Changing a minibinder against a DUF6036 domain-containing protein

The binder covers a mostly helical surface of a DUF6036 domain-containing protein from Planctomycetota, where leucines, phenylalanines and prolines lie among acidic glutamates. The binder has 63 residues, and three of its helices meet this surface. All structures and binding outcomes here are computed, not measured.

Target sequence: MAASEFDAFCRFAFVFLQGRGTRYLVVGGLAVVVVGEPRTTADADVIVFVSQTEAELLIAQAAEAGFELREDVERRRLEETGTMRFRKGRYQIDLITASLPFEEEAYRRAAFHQLFGVLLPFPTPEDLILFKILAGRDKDILDATGIVRRHIERLDTKYLEKTLQPLCELAENMAPWKRLQEVLLRGRGLEKT

Starting binder sequence: MRRRLVERLARKLREFRRERGYSLEELVDIASAFLFFYRAKHGLSRREAKEIQEAVEEELRRE

Co-folded model of the target and the binder:
């Protein structure tokens, strides 16, 4: 079977990023495809580890490489939101500039996996579960349950609980803690109907 | 800058230090994770979250 148009776009985008030596972490739906239980996605999302100056250069380089963008629009988006969007045809990659130590630590923990014929960095299963639990939509909880199920034998539940408990306490909201306990039970097959 | 949020976070993190014996590095990590996950719910831009993180770190060092 021929690769999909989405797959070809992603290969183009990731080869571009690697060619510039950009440190990045694949997140969102592509991370679920690789780390969790695969599902259909047409979204490409990355956290990129760049300074303001490096991000502005990356915009210019993306325009030169054939991404369909206006440099002034993307520089404004970068200034206003800390994000960039590189489009080609019907598809786009959303780049989120890292701004906090937690993102750097997630990158340091990351593992490389093959996708689109390229070796790409992805969050640990634990970090991806945290992303999903704290996002908290029904689809995110399904994704988190699938990650637990896939990684049941080696999942570091101590890290999950140690990281999440103080966050819930600071937020004065223990709902994400309850969601984590439910996801752990469901992923282990212990949930009763 | 959201100075009330900085002060509240620093106060709670000092409580964690006293009650649980967290190191400064661990408190910085907790603050960073909180801001990463909760900035949007607090109406914070990514730039504002970074500024708050830096201010919280400075407050914790003063102890």

Each step mutates the parent, the best design so far, and is compared with it.

Step 1 combines F36K in helix 2 with R47E in helix 3, and the computed outcome is strongly negative for binding. The binder's Phe36 lies against target Phe102, Glu103 and Phe131. Lysine forms a salt bridge with Glu103 but leaves both aromatic rings. Binder Arg47 bonds to the side chain and backbone of target Glu79, whereas glutamate, carrying the same charge as Glu79, finds no stable partner. The new salt bridge seems poor compensation for these losses.

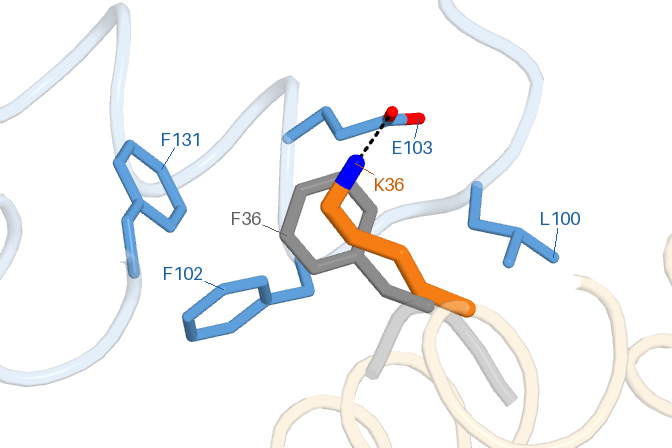
F36K, with the old side chain gray, the new one orange, and target Leu100, Phe102, Glu103 and Phe131 blue. Dashes in these pictures mark polar contacts in a single prediction; some don't hold up in repeat predictions, and the text doesn't count them.

Step 2 tries A33L and K41I, both in helix 2: a probable impairment. Binder Ala33 sits against target Phe102 and Leu167. Leucine keeps Phe102 and trades Leu167 for Leu134 and Thr163, while binder Phe36 and Phe37 both lose Phe102, suggesting that it crowds its neighbors. Binder Lys41 only grazes target Leu134, and isoleucine makes no lasting contact.

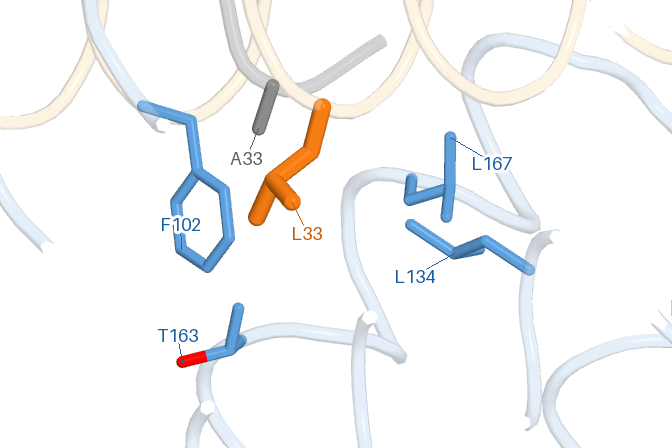
A33L with target Phe102, Leu134, Thr163 and Leu167.

In step 3, F16V in helix 1 and F36L likely disfavor complex formation by a wide margin. Binder Phe16 covers target Pro166 and Leu170, but the shorter valine reaches only Pro166. Leu36 touches target Leu100, Phe102 and Glu103 and misses Phe131. Both replacements are hydrophobic, so the problem may be lost size and shape.

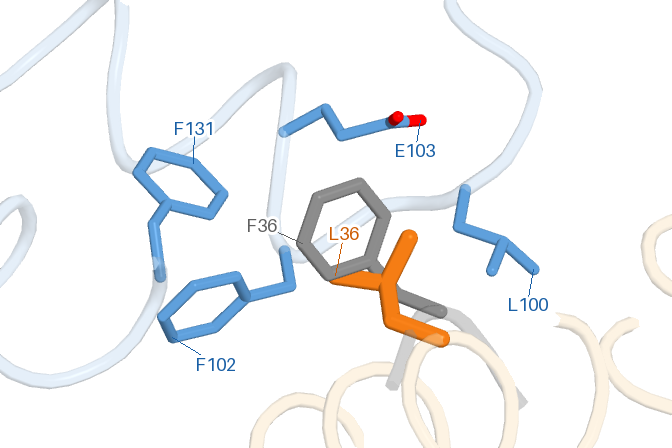
F36L with target Leu100, Phe102, Glu103 and Phe131.

Step 4 pairs F36N with R46K in helix 3, and computes as strongly negative for binding. Small, polar Asn36 gives up all of the ring's partners and touches only target Leu100. Binder Arg46 rests on target Ile96, while lysine moves to Gly82 and hydrogen bonds to the Thr97 backbone. Since position 46 keeps its charge, the lost ring is the likelier cause.

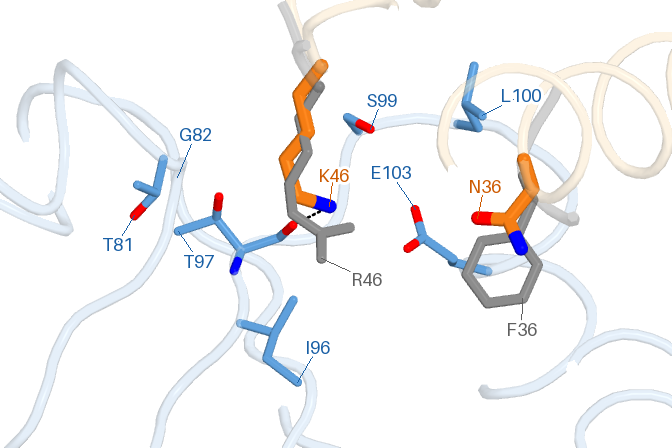
R46K and F36N with target residues including Gly82, Ile96, Thr97 and Leu100.

Step 5 puts F36N with its helix 2 neighbor F37I: a probable large impairment. Binder Phe37 nestles among target Phe102, Leu130, Phe131, Leu134 and Leu167, of which isoleucine retains only Leu134. Asn36 touches just Phe102. Removing both rings appears to hollow out the hydrophobic center of the interface.

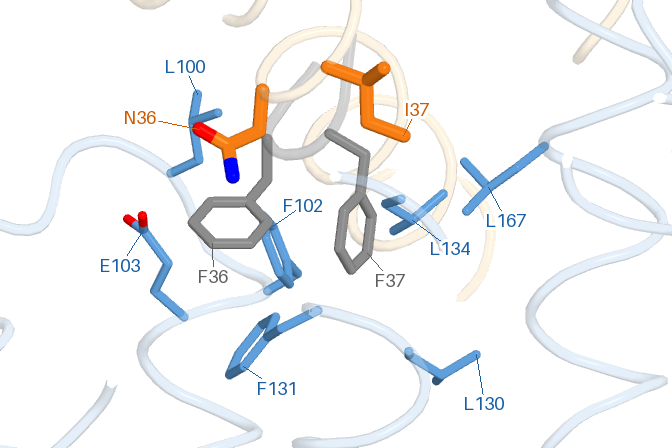
F37I and F36N with target residues including Phe102, Leu130, Phe131, Leu134 and Leu167.

In step 6, L35I in helix 2 and E57R in helix 3 likely disfavor complex formation. Binder position 35 touches target Leu100 with either side chain, and Arg57 loses only Glu57's faint contact with target Pro101. Farther along, binder Tyr38 parts from target Leu134 and Ala171. Isoleucine branches close to the backbone and might disturb the helix, but the contacts give no clear cause.

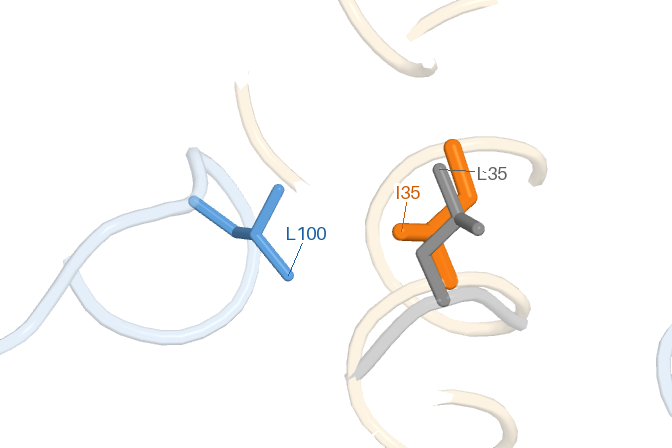
L35I with target Leu100.

Step 7 introduces V28F in helix 2 and Q53N in helix 3, and the computed outcome is positive for binding. Neither valine nor phenylalanine at binder position 28 holds a contact with the target. Binder Gln53 touches target Leu100 and Pro101, and the shorter asparagine keeps Leu100 in this model. These contacts do not explain the gain. Both mutations pass into the new parent.

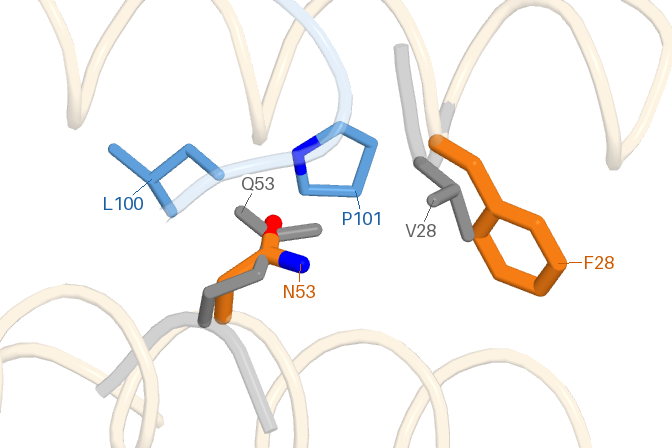
Q53N and V28F with target Leu100 and Pro101.

Step 8 tries F16M and F37W: a probable improvement. Flexible Met16 preserves the contacts with target Pro166 and Leu170 that phenylalanine makes, and adds Glu169. Trp37 keeps target Leu134 and Leu167 but shifts from Phe102, Leu130 and Phe131 toward Ala171, Asn173 and Pro176, while binder Tyr38 loses its hold on Leu134 and Ala171. The larger ring plausibly fills this end of the site better, though either mutation could supply the gain. Both are carried forward.

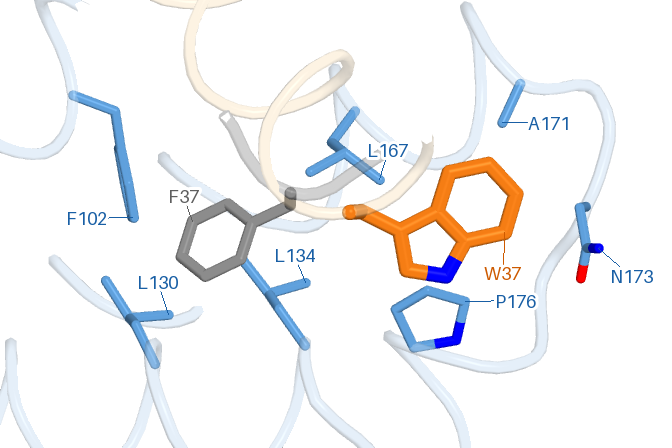
F37W with target residues including Leu134, Leu167, Ala171, Asn173 and Pro176.

In step 9, K12R in helix 1 and A40E in helix 2 likely leave complex formation about unchanged. Binder Lys12 lies along target Glu169 and Leu170. Arginine keeps Leu170, hydrogen bonds to the Glu169 backbone and forms a salt bridge with Glu172. Such bonds may earn little where water competes for them. Binder position 40 merely brushes target Leu134 as alanine or glutamate. The parent stays.

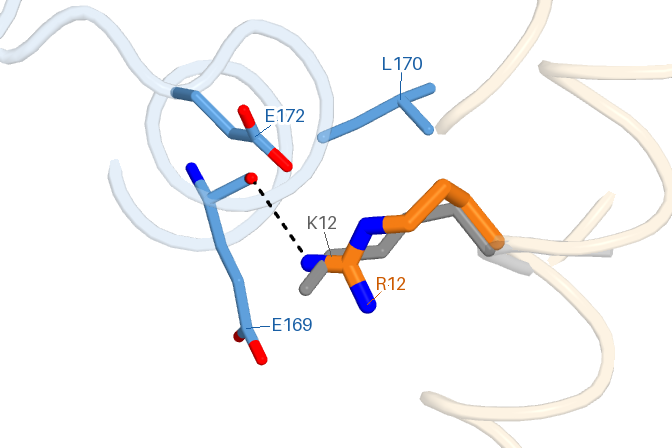
K12R with target Glu169, Leu170 and Glu172.

Step 10 combines F36Y with R46W, and computes as essentially flat for binding. In this parent, binder Phe36 also reaches target Leu100 and Leu134. Tyrosine loses Leu100 but holds Phe102, Glu103, Phe131 and Leu134, as suits another aromatic ring. Binder Arg46 now touches target Gly82, Ile96 and Ser99 and forms a salt bridge with Glu103. Tryptophan instead lies against Ser51, Gln52, Gly82 and Thr97, perhaps making up in surface what it loses in charge. Neither mutation is kept.

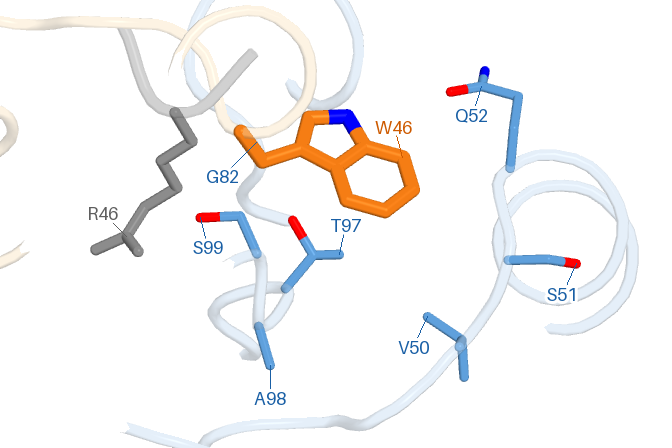
R46W with target residues including Ser51, Gln52, Gly82 and Thr97.

Step 11 tries K41Q with R46W: a probable wash. Binder Lys41 skims target Asn173, whereas glutamine hydrogen bonds to the Leu134 backbone. Trp46 again forfeits the salt bridge, this time touching target Gly82 and Ser99 and bonding to the Leu78 backbone. Its changing partners suggest that it has no well-defined pocket. The parent is retained.

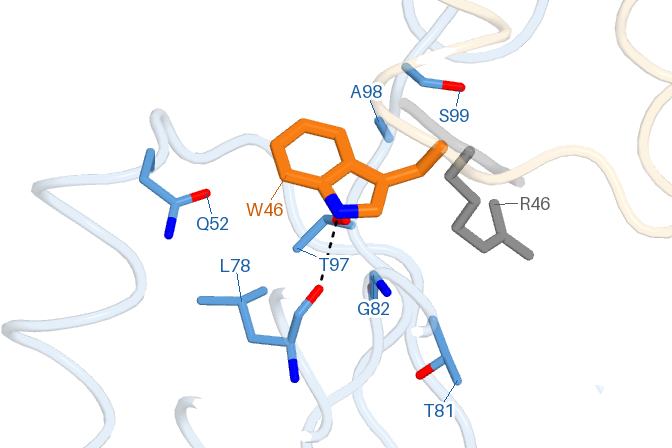
R46W with target residues including Leu78, Gly82 and Ser99.

In step 12, K12R and R47K likely have little effect on complex formation. Binder Arg12 again bonds to target Glu169 and Glu172, while Lys47 drops arginine's salt bridge with target Glu79. A gain could be masking a loss, but the flat result of step 9 suggests that neither matters much. The parent stays.

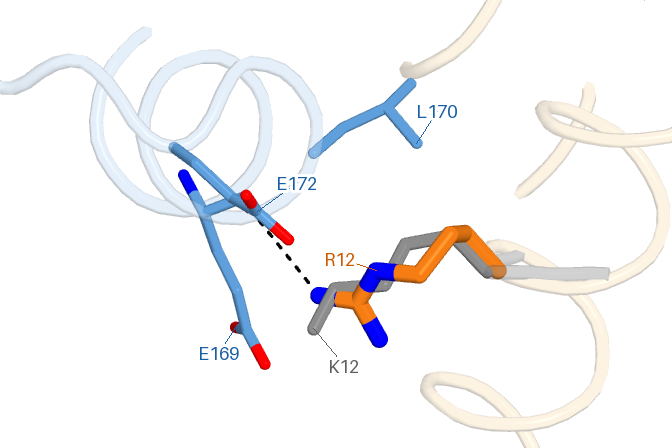
K12R with target Glu169, Leu170 and Glu172.

Step 13 joins K12R and F36Y, and the computed outcome is about flat for binding. Binder Arg12 repeats its polar bonds, and Tyr36 keeps every partner of phenylalanine, including target Phe102 and Phe131. The ring seems to be what counts, with the hydroxyl tolerated. Neither mutation is adopted.

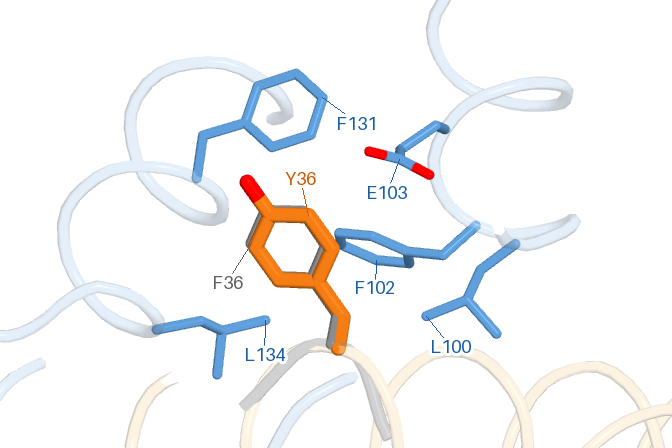
F36Y with target Leu100, Phe102, Glu103, Phe131 and Leu134.

Step 14 tries L13I in helix 1 with A40K: a probable impairment. Binder position 13 touches target Leu170 before and after, although binder Ile30 loses that leucine. Lys40 exchanges alanine's light touch on target Leu134 for contact with Ala135. Ile30 also loses Leu170 in flat steps, so that is a weak explanation. A charge near nonpolar surface or a branched residue in the helix may be to blame, and the parent remains.

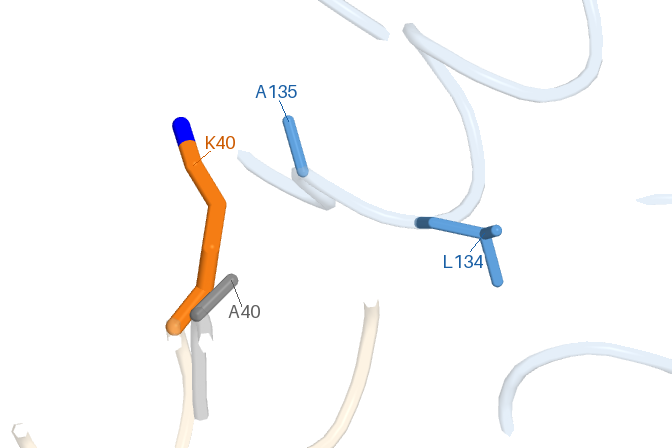
A40K with target Leu134 and Ala135.

In step 15, L9I in helix 1 and R39A in helix 2 likely leave complex formation much as it is. Binder Ile9 takes over leucine's contact with target Leu170. Binder Arg39 hydrogen bonds to target Ser99 and forms a salt bridge with Glu103, and alanine does neither. Those bonds appear dispensable, and the parent stands.

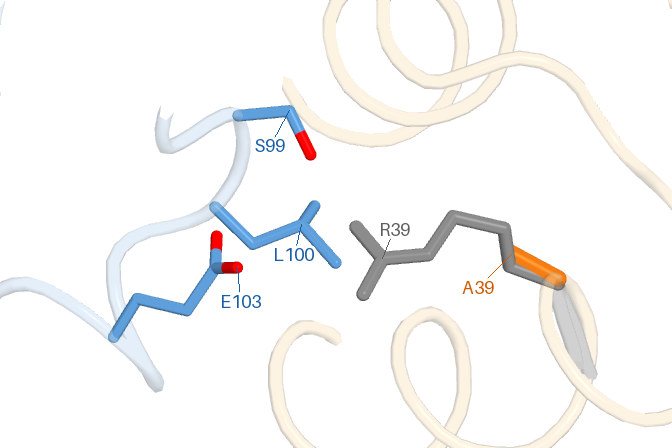
R39A with target Ser99, Leu100 and Glu103.

The best design comes from step 8 and carries F16M, V28F, F37W and Q53N. It is predicted to bind far better than the starting design, with a confidently modelled interface.

Final binder sequence: MRRRLVERLARKLREMRRERGYSLEELFDIASAFLFWYRAKHGLSRREAKEINEAVEEELRRE

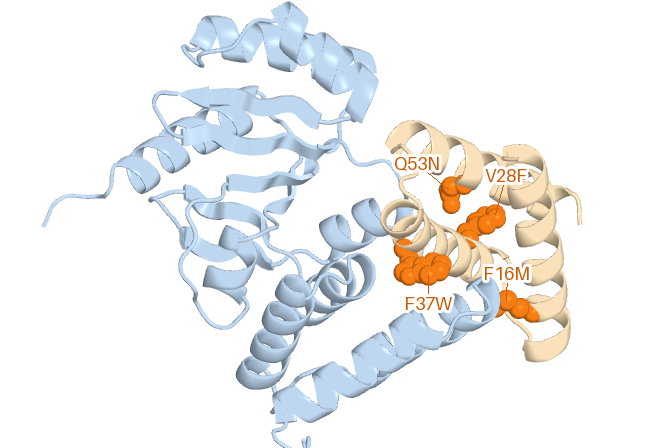
The final complex, with the target pale blue, the binder pale orange and the side chains that differ from the start as orange spheres.

Because the mutations come in pairs, lessons about single positions are inferences. The predictions favor an aromatic center on binder helix 2: phenylalanine or tyrosine at 36 against target Phe102 and Phe131, and a large ring at 37, tryptophan in the best design, against Leu134 and Leu167. Beside these they favor a small residue at 33 and, on helix 1, a long nonpolar side chain at 16 spanning target Pro166 and Leu170. Binder Phe28 and Asn53 are favored together for reasons that remain unclear.

The predictions disfavor designs that replace the ring at 36 with an aliphatic, polar or charged side chain, shrink 16 or 37, or enlarge 33. They also advise caution with isoleucine at 13 or 35, lysine at 40 and glutamate at 47. Salt bridges from binder positions 12, 39, 46 and 47 come and go with little predicted effect, so this target appears to want well-fitted hydrophobic contact more than extra charge pairs.